The target is the UPF0125 protein KDM89_17975 from Betaproteobacteria: MAELIQVEVCYALPEQVFRIPLTLASGSDLAAALQQSGIAEKANIKDIGAMPVGIFGKKKTPDTVLKDGDRIEIYRPLTADPMEARRRRAVKQNRKRGTM

The starting nanobody, numbered sequentially along its chain: EVQLVESGGRLVRTGGSLRLSCAASGYTKWIRGGGWFRQAPGKEREVVAAIRLRDGSTWYADSVKGRFTISRDNAKNTVYLQMNSLKPEDTAVYYCARGLSIKLSNITESEFNYWGQGTQVTVSS

Predicted complex (target, then binder):
């Protein structure tokens, strides 16, 4: 019992939710869980390493050691909002010229 | 995005030596496994060697044991394949590969998420 842990990898898309239960050796880390889950293939994730990943809503690093019962959450990457990108450029330009 | 660039493939004579390099660029903090695969014309791609980047543990296919050495330089994000005592049977396109985590007891292509474009190694008689 203490040698194994149960965790779950979750990835939510607008049309479907992936929930992949895993049994891992105690001491396994987040990178190992993602690889063993096969989520990149199942959800067609081109660059899994670029995806933000967390546990219970907090971003974590690949080396994070997992605990029994952890829910691993892959977040959709934030794409640049064209309107937000334009706003950020405008603010940056105004700051640059505001020394007049 | 992660990009892998192989270099070092060329024509060598039987018995010669060659060192392949695979430099990774981009966000590599999730990448913990390295490997080299090869594909000869008309054959399936096969694993040649693998390395766990964190601790340097290695695995080799029986056909290359004692002749090939995989290594890494984590500071340069680079994995190497030193090939000695080359044989015509080693002629292939060599691909470097990287994955989030690998199991050295059961190396498969599915454990690798990123692939280079390949470098040709030709061993002449």
């Amino acid at each position: 019992m203490a040698e194994l842990i149960q965790v779950e990898v979750c990835y939510a898309l607008p049309e479907q939710v992936f929930r992949i239960p895993l049994t891992l050796a105690s001491g396994s880390d987040l990178a190992a869980a993602l690889q063993q889950s096969g989520i990149a293939e199942k959800a067609n994730i081109k660059d899994i390493g670029a995806m933000p990943v967390g546990i219970f809503g907090k971003k974590k690093t690949p080396d994070t050691v997992l605990k029994d019962g952890d829910r691993i959450e892959i977040y959709r990457p934030l794409t640049a909002d064209p309107m937000e990108a334009r706003r950020r450029r405008a603010v940056k330009q105004n700051r640059k010229r505001g020394t007049m | 995005e992660v990009q892998l660039v192989e270099s070092g493939g060329r024509l060598v004579r039987t018995g010669g030596s060659l060192r392949l390099s695979c430099a990774a660029s981009g966000y590599t903090k999730w990448i913990r496994g390295g490997g080299w695969f090869r594909q000869a014309p008309g054959k399936e791609r096969e694993v040649v060697a693998a390395i766990r980047l964190r601790d340097g543990s290695t695995w080799y296919a029986d056909s290359v044991k004692g002749r090939f050495t995989i290594s890494r330089d984590n500071a340069k994000n680079t994995v190497y394949l030193q090939m000695n005592s080359l044989k015509p049977e080693d002629t292939a396109v060599y691909y470097c590969a990287r994955g989030l985590s690998i199991k050295l007891s059961n190396i498969t292509e599915s454990e690798f998420n990123y692939w280079g474009q390949g470098t040709q190694v030709t061993v002449s008689s």

All structures and binding effects here are computed predictions that only experiments could confirm.

The first mutant pairs S110G with E111D in the binder's CDR3. S110 makes a backbone hydrogen bond to the target's helical Q35, which E111 only grazes. The pair comes out ahead in the prediction and becomes the template for further mutations. Both positions now bond to Q35 through their backbones, perhaps because the loop sits closer to the helix.

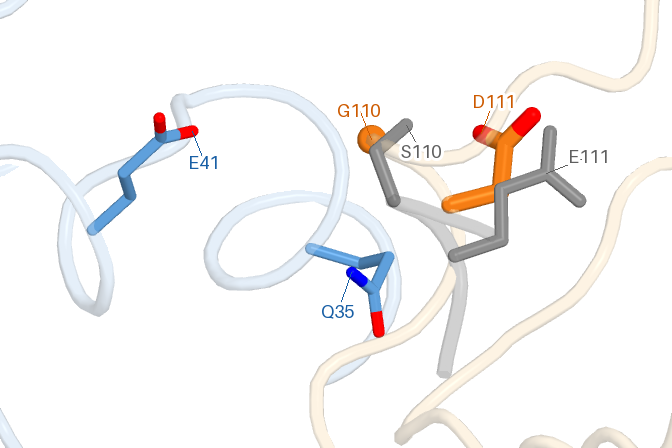
S110G and E111D near target Q35 and E41, with old side chains gray, new ones orange and target residues blue. Each close-up shows one of several predicted models, with close polar atoms joined by dashes; only those that persist from model to model count as bonds in the text.

G110S restores serine where glycine's backbone bonds to target Q35. It scores level with the template, so glycine stays. Either residue makes the bond, which points to E111D as the source of the earlier gain.

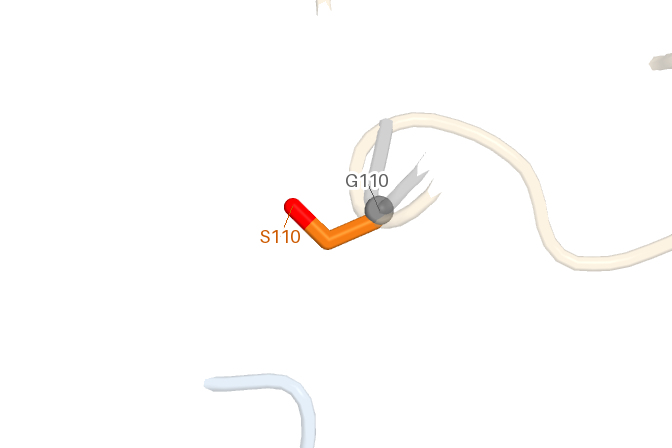
G110S, with no target residue near enough to draw.

Next come W30F, G99L and L100R. In CDR1, W30 rests on target T61, P62 and D63. In CDR3, G99 brushes target Q35, while L100 bonds to it through the backbone and lies against target L34 and I48. This mutant scores far below the template, with no reliable placement on the target. Putting a charge against hydrophobic residues is one plausible cause among the three changes.

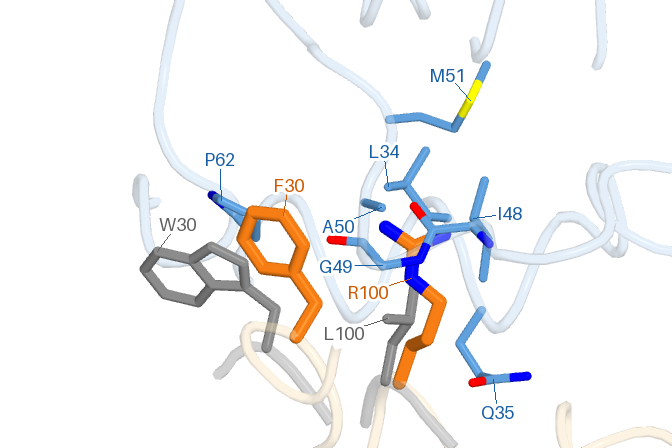
L100R and W30F overlaid on the template's pose, near target L34, I48 and P62.

T28S, R54K and S101N change one residue in each CDR. Only S101 has a steady partner in the template, target A32. The trio scores above the template and replaces it. S28 hydrogen-bonds to the backbone of target G49, N101 adds packing and a backbone bond to target Q35, and K54 stays free. Binder K29 reaches target P62, and W30 trades target D63 for L30 and A31, though binder D111 loses its bond. CDR1 seems to settle more snugly.

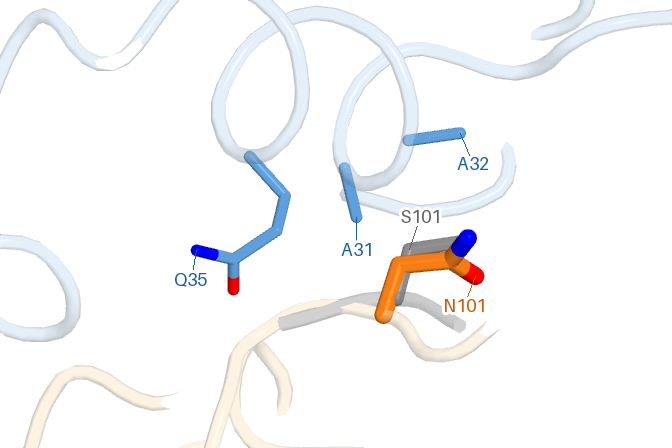
S101N beside target A31, A32 and Q35.

L100I and N113Y alter two binder residues that both touch target I48 and hydrogen-bond to Q35. The prediction puts this mutant far behind, without a dependable pose. Isoleucine's branch near the backbone or tyrosine's bulk could crowd their shared patch.

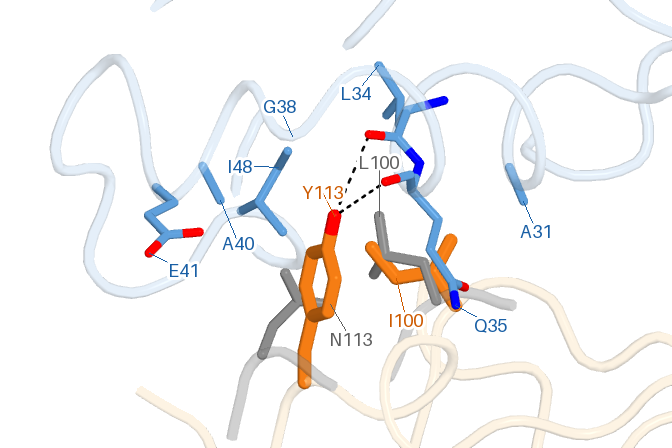
N113Y and L100I near target L34, Q35, A40 and I48.

K29L, G99Y and L100Y replace the lysine on target P62, the glycine skimming Q35 and the leucine against L34, Q35 and I48. The result falls far below the template and cannot be placed with confidence. Two adjacent aromatic rings may need more room than the helix leaves.

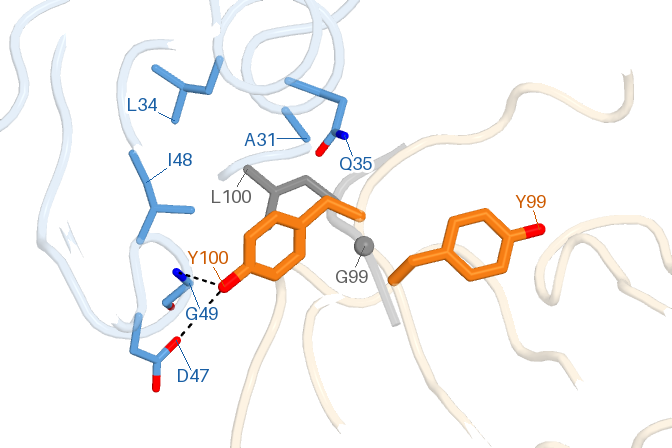
L100Y and G99Y near target L34, Q35 and I48.

S28T adds a methyl group to the serine that bonds to the backbone of target G49. It comes out far behind in the prediction, with no convincing pose. The methyl might obstruct a close approach, but earlier templates bound in the model with threonine here, so the effect seems to depend on the surrounding sequence.

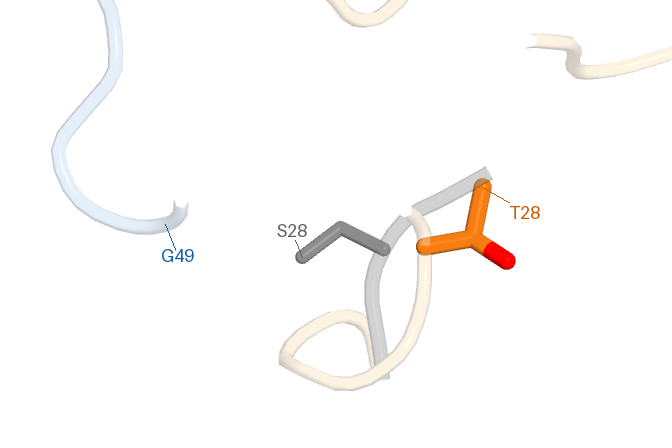
S28T beside target G49.

W30P removes a ring that spans target L30, A31, L34, G49, V53, T61 and P62. The mutant scores far below the template, and its position is unresolved. Proline cannot cover that largely nonpolar surface and may also bend CDR1.

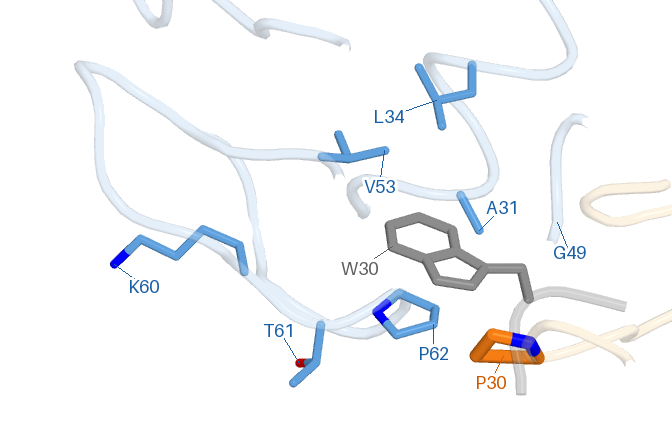
W30P overlaid on the template's pose, near target A31, L34, V53 and P62.

N101S arrives with D111P. Binder N101 sits against target A32 and Q35, whereas D111 hardly reaches Q35. Together they land far behind in the prediction, and no trustworthy complex emerges. Lost asparagine contacts or a proline-stiffened CDR3 could be responsible.

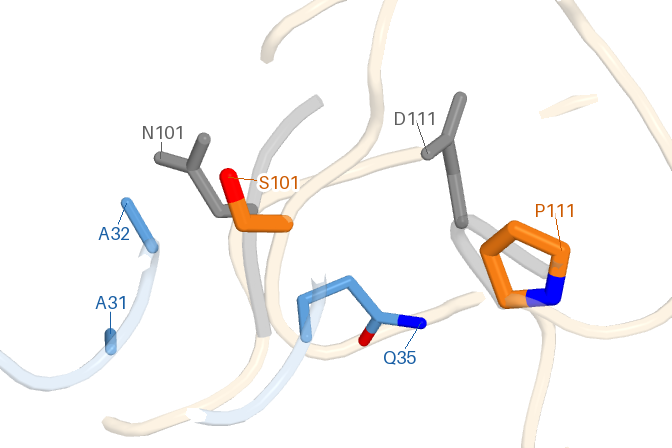
N101S and D111P near target A31, A32 and Q35.

Another mutant combines N101S, again at target A32 and Q35, with K103L, at a position with no lasting contact. It scores far below the template. S101 keeps A32 but lets go of Q35, L103 stays free, and binder D111 regains its backbone bond to Q35. Serine's shorter reach is a likely cost, although K103L could act indirectly.

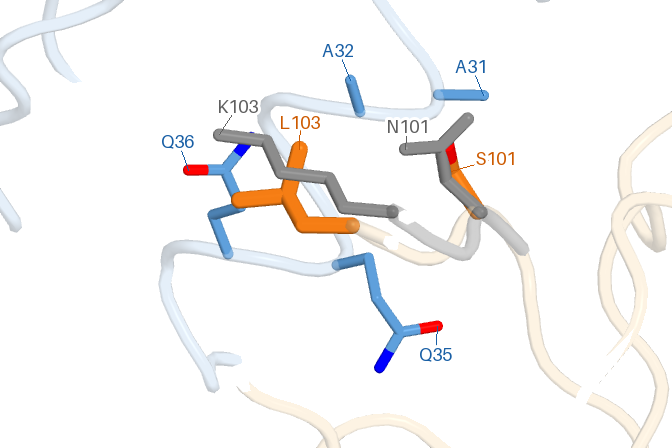
N101S and K103L near target A31, A32, Q35 and Q36.

W30I puts isoleucine where tryptophan bridges the target's L34 helix and P62 loop. The prediction leaves it far behind, with no settled pose. Hydrophobic character alone appears insufficient, since isoleucine, like proline, lacks the broad, flat ring.

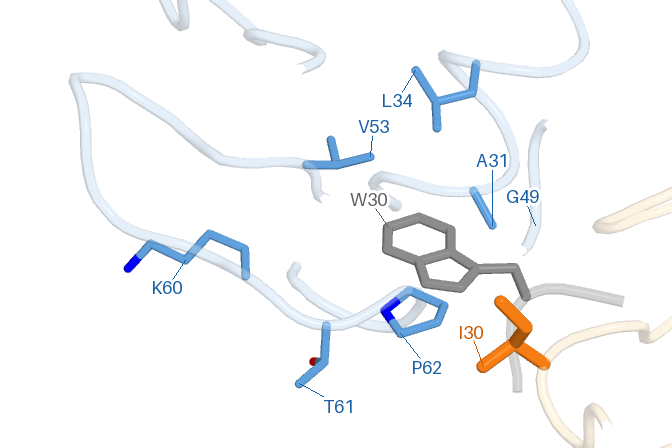
W30I overlaid on the template's pose, near target A31, L34, V53 and P62.

R32K, N101G and G110S come together. Binder R32 forms a salt bridge with target D29, and N101 and G110 both bond to target Q35. This combination scores far below the template and has no reliable fit. G110S was neutral earlier, so suspicion falls on lysine's different reach or glycine's missing side chain.

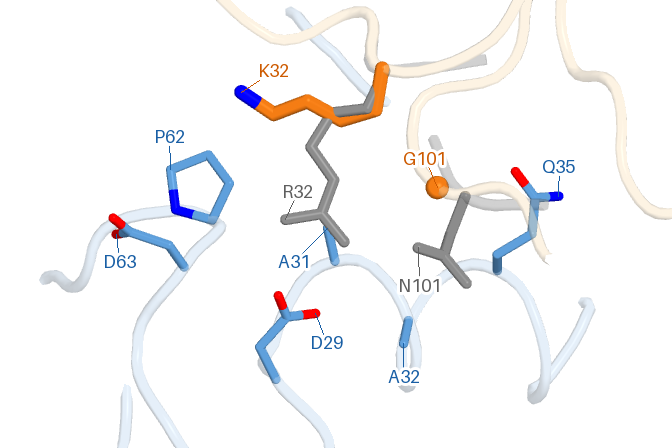
R32K and N101G overlaid on the template's pose, near target D29, A32, Q35 and D63.

On its own, L100Y enlarges the side chain nestled against target L34, Q35 and I48. It comes out far behind in the prediction, lacking a credible pose. The site probably suits leucine's size and shape better than a long ring with a polar tip.

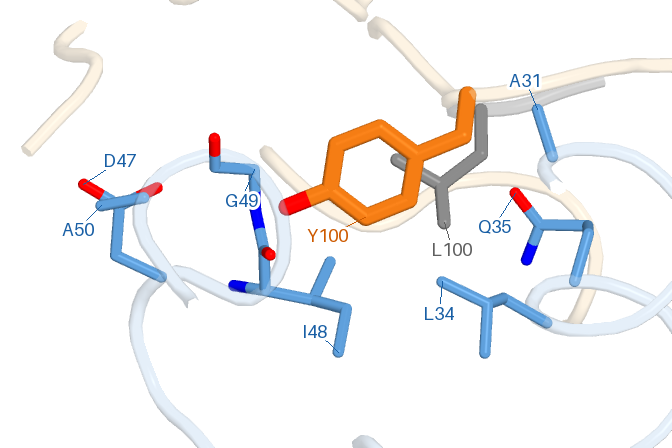
L100Y overlaid on the template's pose, near target L34, Q35 and I48.

S28R, K29D and N113P change the binder's contacts with target G49, with P62, and with Q35 and I48, respectively. The mutant ends up far below the template, its placement uncertain. Arginine may be too large for serine's spot, or proline may distort CDR3, but the effects cannot be separated.

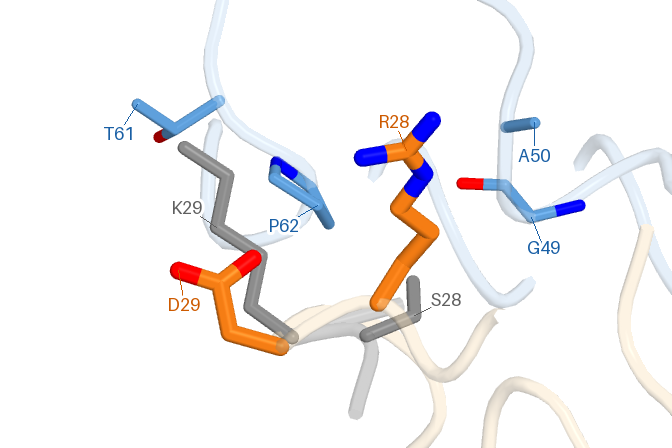
S28R and K29D near target G49, A50, T61 and P62.

K29E reverses the charge of the residue lying on target P62. It comes out ahead in the prediction and is carried forward as the template. E29 still touches P62, while binder K54 gains a salt bridge to target D63 and framework E1 meets target D47. Binder N101 loses its backbone bond to target Q35. The benefit may come from a small shift across the interface, since the local contact is unchanged.

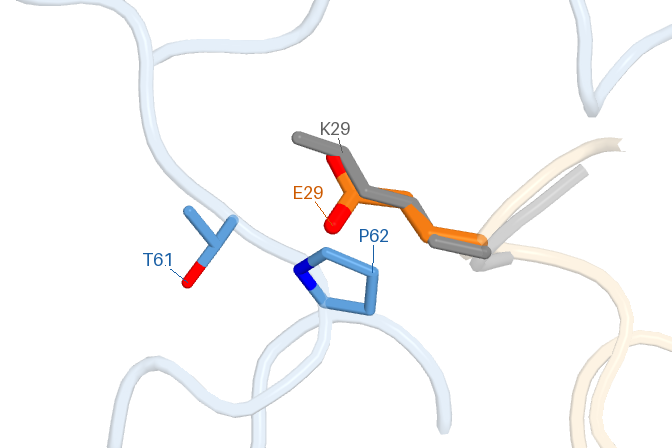
K29E beside target T61 and P62.

E29R and D111F replace two acidic residues, one on target P62 and one at the fringe of Q35. The pair scores far below the template, with no clear binding mode. Arginine might be repelled by nearby target K59, or phenylalanine might disturb CDR3, but these sparse contacts do not settle it.

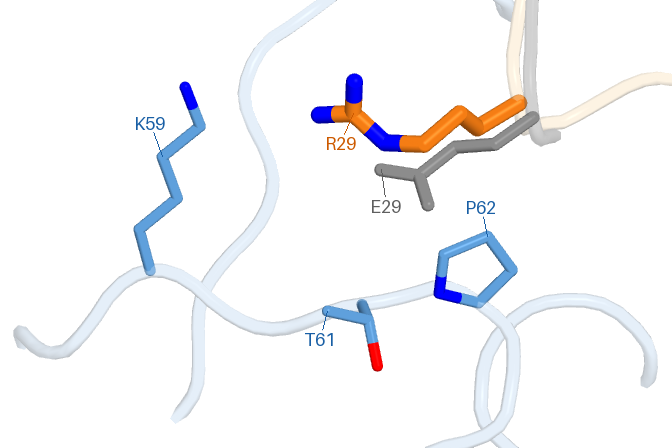
E29R overlaid on the template's pose, near target K59, T61 and P62.

Y114D replaces a CDR3 tyrosine that lies along target D47 and I48, hydrogen-bonding to D47 and to the backbone of I48 and G49. In the prediction it falls far behind and finds no secure position. Aspartate likely forfeits that network while bringing a negative charge toward D47.

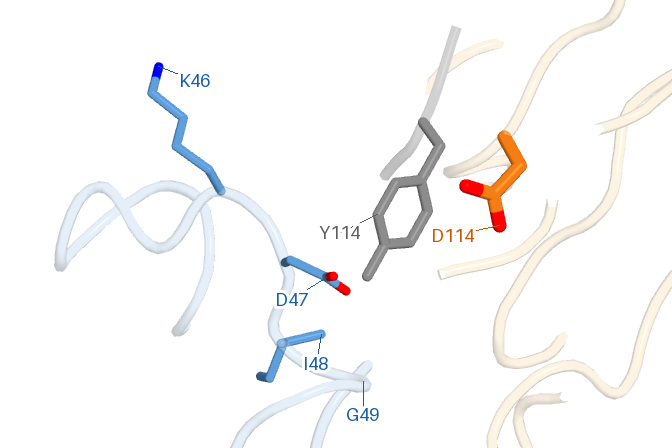
Y114D near target K46, D47, I48 and G49.

K54P, N101S and N113L alter the salt bridge to target D63, the packing on A32 and Q35, and the contacts with Q35 and I48. This mutant scores below the template. P54 has no stable partner, S101 touches target A31 and A32, and L113 moves to target A40. Binder R32 swaps target A31 for P62. Losing polar contacts plausibly outweighs the new packing.

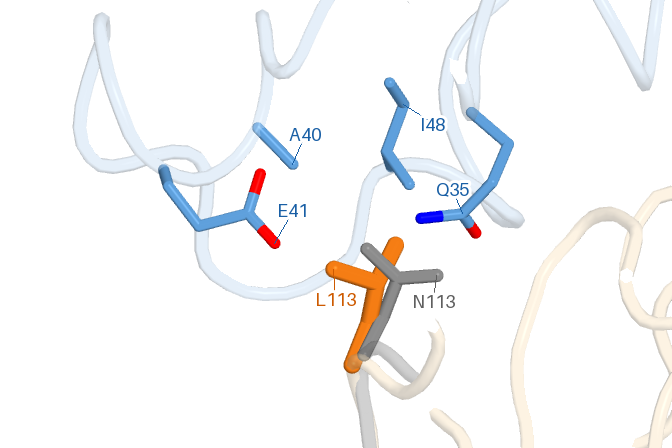
N113L near target Q35, A40, E41 and I48.

The best design carries T28S, K29E, R54K, S101N, S110G and E111D. It scores far above the start, with a moderately confident predicted interface.

Its sequence is: EVQLVESGGRLVRTGGSLRLSCAASGYSEWIRGGGWFRQAPGKEREVVAAIRLKDGSTWYADSVKGRFTISRDNAKNTVYLQMNSLKPEDTAVYYCARGLNIKLSNITEGDFNYWGQGTQVTVSS

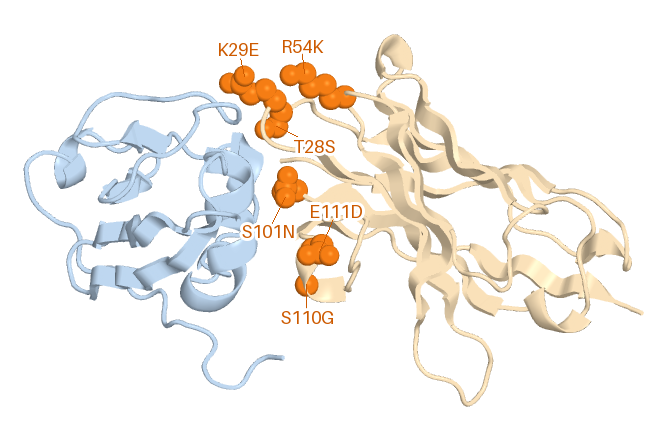
The final complex, with the target pale blue, the binder pale orange and side chains that differ from the start as orange spheres.

Against this target, the predictions favor three binder anchors: a broad tryptophan at 30 between the target's L34 helix and P62 loop, leucine at 100 against target L34 and I48, and tyrosine at 114 bonding along target D47 to G49. Around them, they favor a small serine at 28 beside target G49, asparagines at 101 and 113 around target Q35, and positive side chains at 32 and 54 facing the acidic patch of target D29 and D63, though the support for 32, 54, 101 and 113 comes only from combined mutations. Glutamate is preferred to lysine at 29, aspartate appears preferable to glutamate at 111, and 110 accepts glycine or serine. The changes they disfavor are shrinking the rings at 30 or 114, putting a bulky aromatic at 100, and enlarging the serine at 28 by even a methyl group.